# Side-chain replacements in an antibody against a phage-related DNA binding protein

The target is a phage-related DNA binding protein from Lactobacillales, or possibly one domain of it. Its binding site spans helices and loops, with lysines and polar residues beside a hydrophobic patch.

Target sequence: MLVNLINEKKNKKITSKQIANLLNTREATISDKLNGKSRFSFDEAITIQKVFFPEYKLEYLFKHDE

Starting antibody Fv (VH and VL): VH: QVQLKQSGPGLVAPSQSLSITCTVSGFSMKYYSVSWVRQPPGKGLEWLGVIDNNGDTDYNSALKSRLTISKDNSKSQVFLKMNSLQSEDTARYYCASTVSGLRYLDYWGQGTSVTVSA VL: DVLMTQSPLSLPVSLGDQASISCRSSQSLVDDDGYDNLEWYLQKPGQSPKLLIYKADVRYSGVPNRFSGSGSGTDFTLKISRVEAEDLGVYYCFQTRQAPLTFGGGTKLEIK

A model of the two together, with the target as the first chain:
């Protein structure tokens, strides 16, 4: 589960639908990746960070909480 | 750093067409939408329309018959074309952008002052 | 079309005062996700507008915390807790719920 990304997404009121639109994928796929059922690719993670969270470090946002 | 630079003519004859180019740097246009906003001298802001990352457009209904927004992703350019200009079209024209799927405008060009002479 | 009504049109203040600007929409700005699609912009003299607040109450990156947004549905407020000289200019609300996207008429924040 990507706890930091989920929290910062909530703080900015960015929806999983908006991330899905950015990455040209389904909302369910984004939900699975946020919850740790699958992983974001490096390119997807960079794109999310550059576009929605440029003030945050990639390592902070995509830290897995296992 | 995202930057939007505008170019285009400053003086336009009545009934002629306006063309403004917005050149974008610092991001790939496959992720961003570009909107156009104008501001008549001493007046407020008016949204004109948007082109999204997929090339889909939406226009202010009051101006839709006279507006075309288009883009060239390979040149990182977005174009505003407005036909049949009249004196009330005198304004500063801005391009502004954000991530496609969001509608707020976090990056703005410097604006292009357009005067429609009588 | 969604009509956006701002008040006051002009707001004279002294530096250090609290300022409060009202924006009212003719229709609810709440989207299917339950968020209000209302933004606040500041345009300083001779400059392009700058985004301050989006979704009614979320500060954009780099915006000082003396700016706060509140309200819901059709009634929205921007507050500046202690006005500084760099805060002077014209404030616009902007709705993004429904095309055509529409701005309020503006509120000029100026020195008494």
């Amino acid at each position: 589960m990507l706890v930091n990304l989920i929290n910062e997404k909530k703080n900015k009121k960015i929806t999983s639908k908006q991330i899905a639109n950015l990455l040209n994928t389904r909302e369910a796929t984004i939900s699975d990746k946020l919850n740790g059922k699958s992983r974001f690719s490096f390119d997807e993670a960079i794109t999310i960070q550059k576009v929605f969270f440029p003030e945050y470090k990639l390592e902070y946002l995509f830290k897995h909480d296992e | 750093q995202v930057q939007l630079k505008q170019s285009g003519p400053g003086l336009v004859a009545p009934s002629q067409s306006l063309s403004i180019t917005c050149t974008v740097s610092g991001f790939s246009m496959k992720y961003y939408s570009v909107s156009w906003v104008r501001q008549p001298p001493g007046k407020g802001l008016e949204w004109l329309g948007v082109i999204d990352n997929n090339g889909d457009t939406d226009y202010n209904s009051a101006l839709k018959s006279r507006l075309t927004i288009s883009k060239d992703n390979s040149k990182s350019q977005v174009f505003l074309k407005m036909n049949s200009l009249q004196s009330e079209d005198t304004a500063r024209y801005y391009c502004a952008s954000t991530v496609s799927g969001l509608r707020y405008l976090d990056y703005w060009g410097q604006g292009t002052s357009v005067t429609v002479s009588a | 079309d969604v009509l956006m009504t701002q008040s006051p049109l002009s707001l004279p203040v002294s530096l250090g005062d609290q300022a409060s600007i009202s924006c009212r929409s003719s229709q609810s700005l709440v989207d299917d996700d339950g968020y209000d699609n209302l933004e606040w912009y500041l345009q300083k003299p001779g400059q392009s507008p700058k985004l301050l607040i989006y979704k009614a109450d979320v500060r954009y990156s780099g915006v000082p915390n003396r700016f706060s947004g509140s309200g819901s549905g059709t009634d929205f407020t921007l507050k500046i807790s202690r006005v500084e000289a760099e805060d002077l200019g014209v404030y616009y609300c902007f709705q993004t719920r429904q095309a055509p996207l529409t701005f309020g008429g503006g509120t000029k924040l100026e020195i008494k």

Residues are numbered sequentially along each chain, not by an antibody scheme. All structures and outcomes here come from computation, not from experiment.

Initially, the heavy chain meets target Gln18, Leu22, Thr47, Val51 and Phe52, while the light chain meets target Lys12, Lys13 and Thr15. Each candidate is built from, and compared with, the best design so far, called the parent sequence.

## Light-chain Y35D

Would you keep light-chain Y35D or drop it?

Result: Drop it; predicted binding suffers. Tyr35 in CDR-L1 rests against target Lys13 and Thr15, whereas aspartate yields no reliable binding pose. The ring's broad surface probably serves better than a small acid, even beside a lysine.

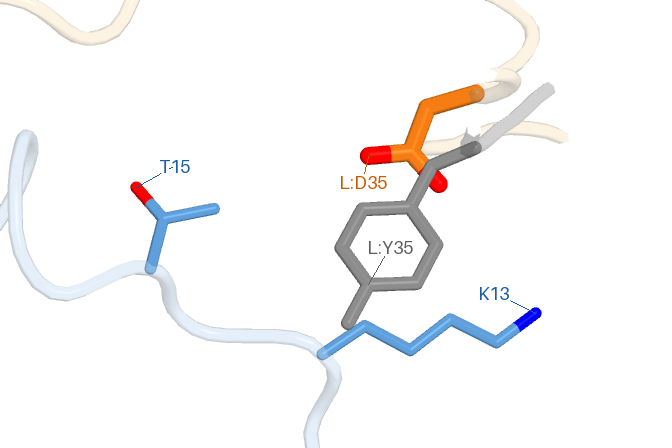
Light-chain Y35D near target Lys13 and Thr15, with the old side chain gray, the new one orange and target residues blue. Each close-up shows one of several predicted models, with close polar atoms joined by dashes; only those that persist from model to model count as bonds in the text.

## Heavy-chain F27L and light-chain Y35F

Do heavy-chain F27L and light-chain Y35F bring about stronger binding?

Result: Yes, stronger binding is predicted, and both carry forward. Phe35 still lies against target Lys13, although it and light-chain Asp33 lose touch with target Thr15. Position 27 in CDR-H1 makes no lasting contact either way. A ring without a hydroxyl may suit the lysine's hydrocarbon stem, but this pair cannot apportion credit.

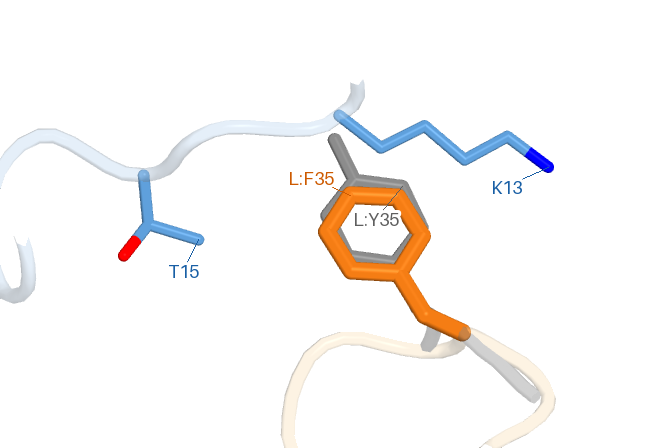
Light-chain Y35F beside target Lys13 and Thr15.

## Light-chain Y54Q and K55F

Would light-chain Y54Q with K55F make a stronger or a weaker candidate?

Result: Far weaker, by prediction. In the parent sequence, framework Tyr54 hydrogen-bonds to the backbone of target Lys12, while CDR-L2 Lys55 lies against target Lys13 and bonds to it through its own backbone. The candidate finds no dependable pose, and either replacement could be responsible.

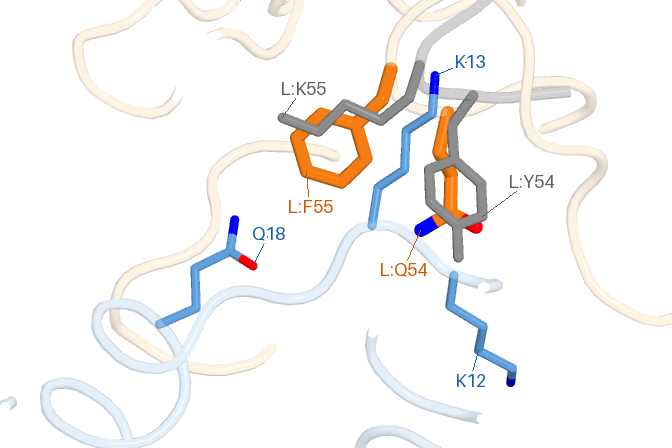
Light-chain Y54Q and K55F with target Lys12, Lys13 and Gln18.

## Light-chain S61R

Is light-chain S61R one to keep or to drop?

Result: Keep it; modelled binding improves, and this becomes the parent sequence. Ser61 in CDR-L2 only grazes target Glu55, while arginine reaches both Pro54 and Glu55. Its length probably helps, and its positive charge may suit the glutamate, though no salt bridge appears.

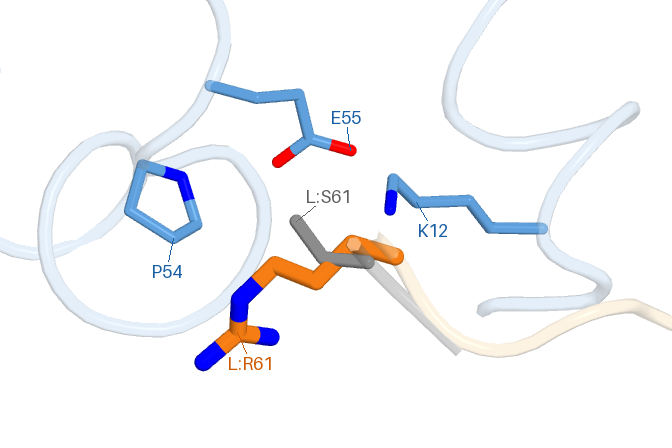
Light-chain S61R near target Lys12, Pro54 and Glu55.

## Heavy-chain G101V and light-chain R61S

Does heavy-chain G101V with light-chain R61S strengthen binding?

Result: No, computed binding weakens. In CDR-H3, Gly101 only brushes target Gln18, whereas valine forms a backbone hydrogen bond to it and nestles against Gln18 and Phe52. Ser61, however, gives up target Pro54 and most contact with Glu55. Other contacts come and go, including lost packing on target Lys12. The light-chain losses may outweigh any gain from valine.

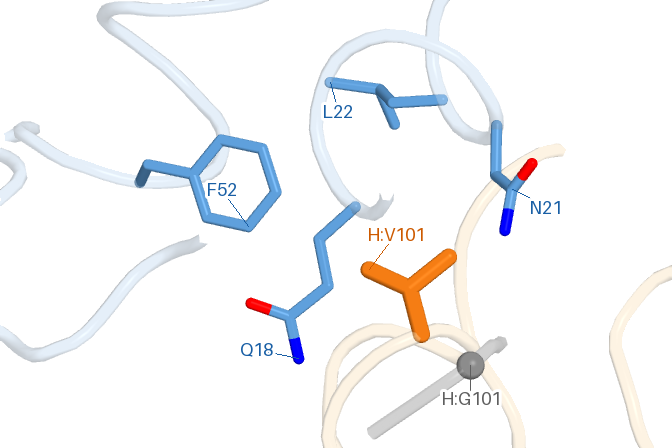
Heavy-chain G101V among target Gln18, Asn21, Leu22 and Phe52.

## Heavy-chain Y32W and light-chain F35Y

Is the candidate with heavy-chain Y32W and light-chain F35Y stronger or weaker?

Result: Weaker, the prediction suggests. Tyr32 in CDR-H1 touches target Val51, but the bulkier tryptophan holds no stable contact. Position 35 meets target Lys13 with either ring. The lost contact, the restored hydroxyl or both could explain the decline.

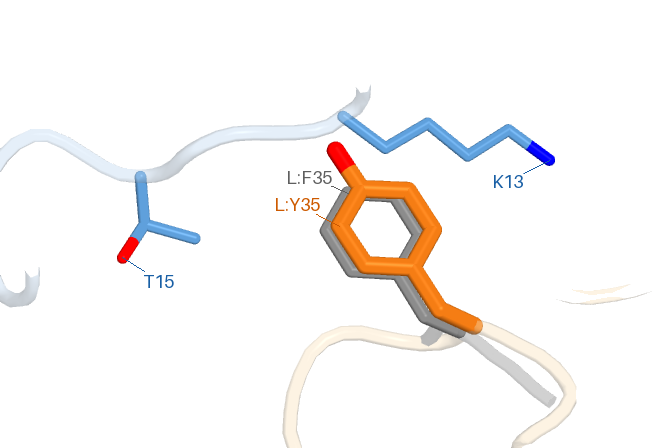
Light-chain F35Y next to target Lys13 and Thr15.

## Heavy-chain T98G and G101V

Would you keep or drop heavy-chain T98G with G101V?

Result: Keep them; predicted binding improves, and both join the parent sequence. Val101 again adds its backbone bond to target Gln18 and packing against Gln18 and Phe52. Heavy-chain Tyr31 gains target Val51, while heavy-chain Leu102 leaves Gln18 and light-chain Tyr54 stops packing against target Lys12. Position 98 has no regular contact before or after. Valine plausibly fills space and glycine may let CDR-H3 adjust, but neither is tested alone.

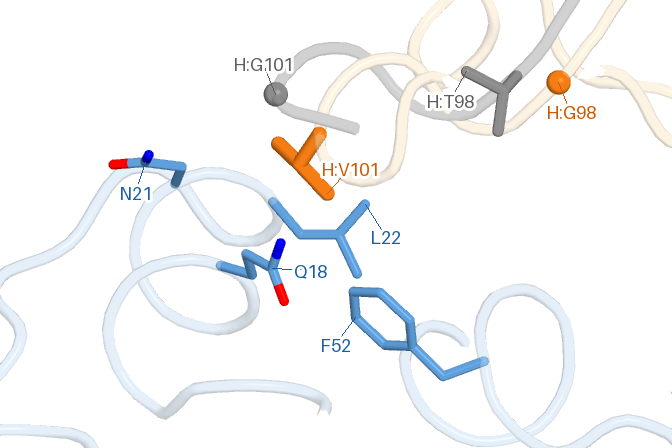
Heavy-chain T98G and G101V with target Gln18, Asn21, Leu22 and Phe52.

## Light-chain T96S

Does light-chain T96S lead to stronger binding?

Result: No; modelled binding about matches that of the parent sequence, which stays. Neither residue at this CDR-L3 position keeps contact with the target, so removing a methyl group probably matters little.

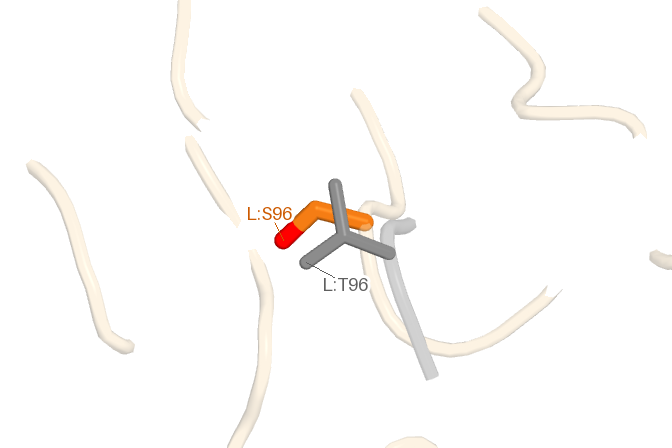
Light-chain T96S, with no target residue near enough to draw.

## Light-chain D57R and R61K

Would light-chain D57R and R61K give a stronger or a weaker candidate?

Result: Much weaker, as computed, with no trustworthy pose. Asp57 in CDR-L2 forms a salt bridge with target Lys13, and arginine would put like charges together there. That is a plausible cause, but Lys61 may also substitute poorly for arginine against target Pro54 and Glu55.

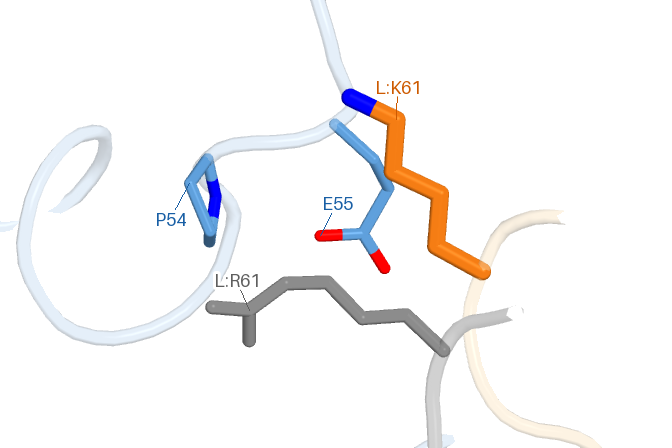
Light-chain R61K by target Pro54 and Glu55.

## Light-chain R61Y

Should light-chain R61Y be kept or dropped?

Result: Drop it; binding is expected to suffer. Tyrosine retains target Glu55 but loses Pro54. A rigid, neutral ring seems to span this loop less well than flexible, positive arginine.

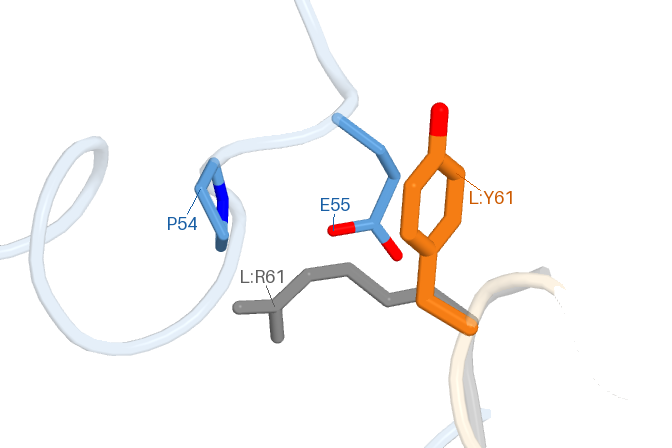
Light-chain R61Y alongside target Pro54 and Glu55.

## Heavy-chain Y31M and light-chain R61D

Do heavy-chain Y31M and light-chain R61D produce stronger binding?

Result: No, predicted binding weakens sharply. Met31 in CDR-H1 keeps tyrosine's contacts with target Leu22, Thr47 and Val51, and heavy-chain Val101 gains target Asn21. Asp61 forms a salt bridge with target Lys12, but loses Pro54 and sits close to negatively charged Glu55. Repulsion is a likely contributor, although methionine's share is unknown.

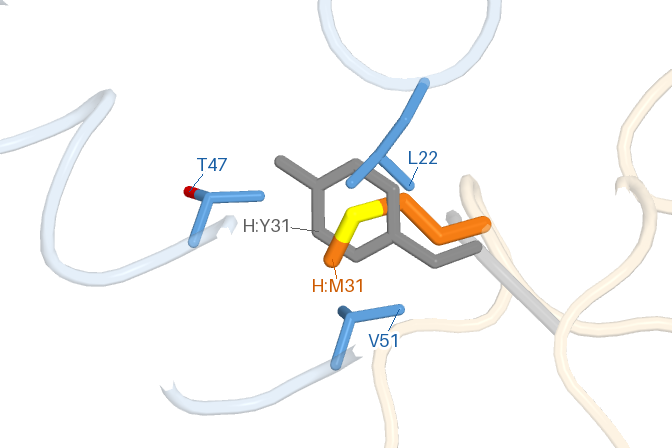
Heavy-chain Y31M against target Leu22, Thr47 and Val51.

## Light-chain F35Y

Does light-chain F35Y alone make a stronger or a weaker candidate?

Result: Weaker, in the model. Both rings now touch target Lys13 and Thr15, so the contacts do not explain the difference. Only a hydroxyl is added, which may be costly to shield from water here.

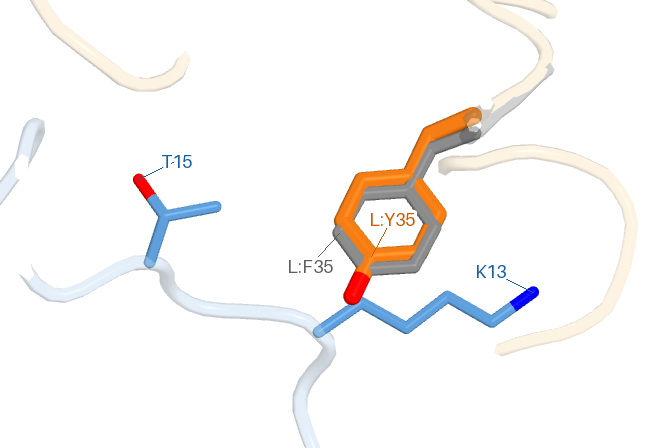
Light-chain F35Y with target Lys13 and Thr15.

## Light-chain R61S

Would you keep light-chain R61S on its own, or drop it?

Result: Drop it; computed binding declines. Serine loses target Pro54 and scarcely reaches Glu55. This supports the inference that the same replacement held back the earlier candidate pairing it with heavy-chain G101V.

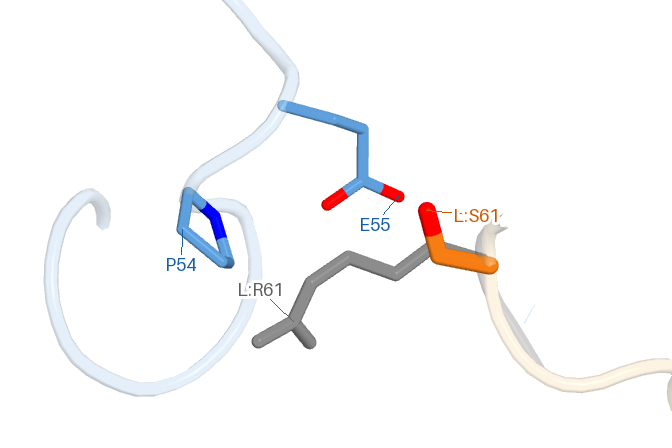
Light-chain R61S near target Pro54 and Glu55.

## Heavy-chain Y32M and V101Q

Does heavy-chain Y32M with V101Q bring stronger binding?

Result: No; predicted binding is about level, and the parent sequence stays. Met32 loses tyrosine's faint contacts with target Lys50 and Val51. Gln101 keeps the backbone bond to target Gln18 and adds a bond to that residue's backbone, but leaves Phe52. Heavy-chain Val99 picks up Phe52 and Tyr31 gains Lys50, while the light chain loses contacts with target Lys12 and Pro54. Gains and losses may cancel.

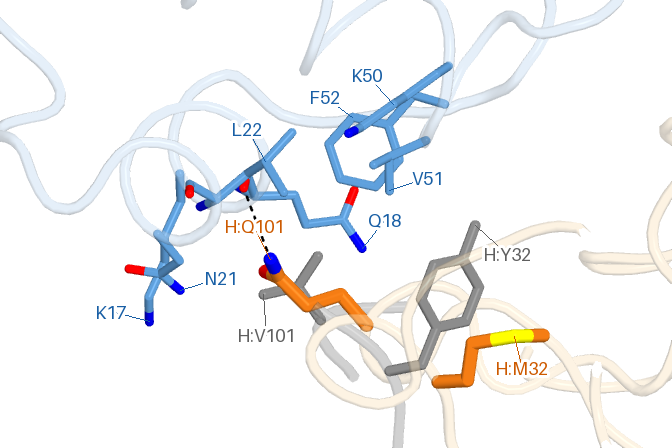
Heavy-chain Y32M and V101Q with target residues including Gln18, Lys50, Val51 and Phe52.

## Heavy-chain V101I and light-chain D33Q

Would heavy-chain V101I with light-chain D33Q be a stronger or a weaker candidate?

Result: Weaker, according to the prediction. Ile101 preserves valine's contacts with target Gln18 and Phe52, and Gln33 in CDR-L1 touches target Thr15 as aspartate does. However, light-chain Tyr54 loses its hydrogen bond to target Lys12. Either larger side chain might shift the fit.

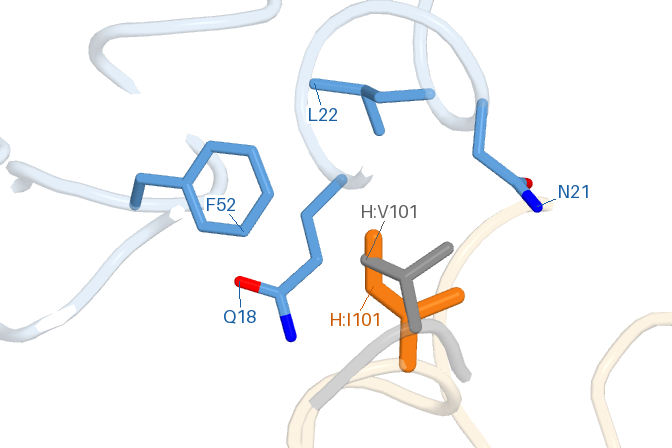
Heavy-chain V101I near target Gln18, Asn21, Leu22 and Phe52.

## What this target wants from a binder

The best design carries heavy-chain F27L, T98G and G101V with light-chain Y35F and S61R. Its interface is modelled with confidence, and it is predicted to bind far better than the starting antibody.

Final sequence: VH: QVQLKQSGPGLVAPSQSLSITCTVSGLSMKYYSVSWVRQPPGKGLEWLGVIDNNGDTDYNSALKSRLTISKDNSKSQVFLKMNSLQSEDTARYYCASGVSVLRYLDYWGQGTSVTVSA VL: DVLMTQSPLSLPVSLGDQASISCRSSQSLVDDDGFDNLEWYLQKPGQSPKLLIYKADVRYRGVPNRFSGSGSGTDFTLKISRVEAEDLGVYYCFQTRQAPLTFGGGTKLEIK

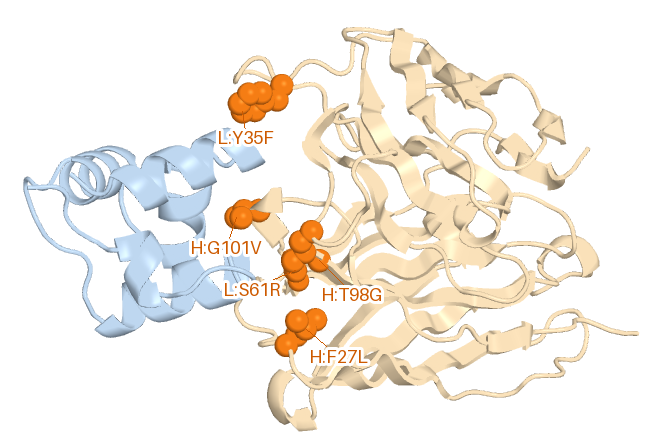
The final complex, with the target pale blue, the binder pale orange and side chains that differ from the start as orange spheres.

On the light chain, the predictions favor phenylalanine at 35, against target Lys13 and Thr15, and long, positive arginine at 61, across target Pro54 and Glu55. Single replacements support both choices. The predictions also favor retaining light-chain Tyr54, Lys55 and Asp57, which bond to target Lys12 and Lys13, though these are only altered in pairs.

On the heavy chain, the favored design covers target Leu22, Thr47, Val51 and Phe52 with the largely hydrophobic Tyr31, Val99, Val101 and Leu102. Position 101 also bonds to target Gln18 through its backbone, and glutamine appears tolerable there when paired with heavy-chain Met32.

The predictions argue against aspartate or tyrosine at light-chain 35, and serine or tyrosine at 61. With less certainty, they discourage a positive charge facing target Lys13 or a negative charge beside target Glu55.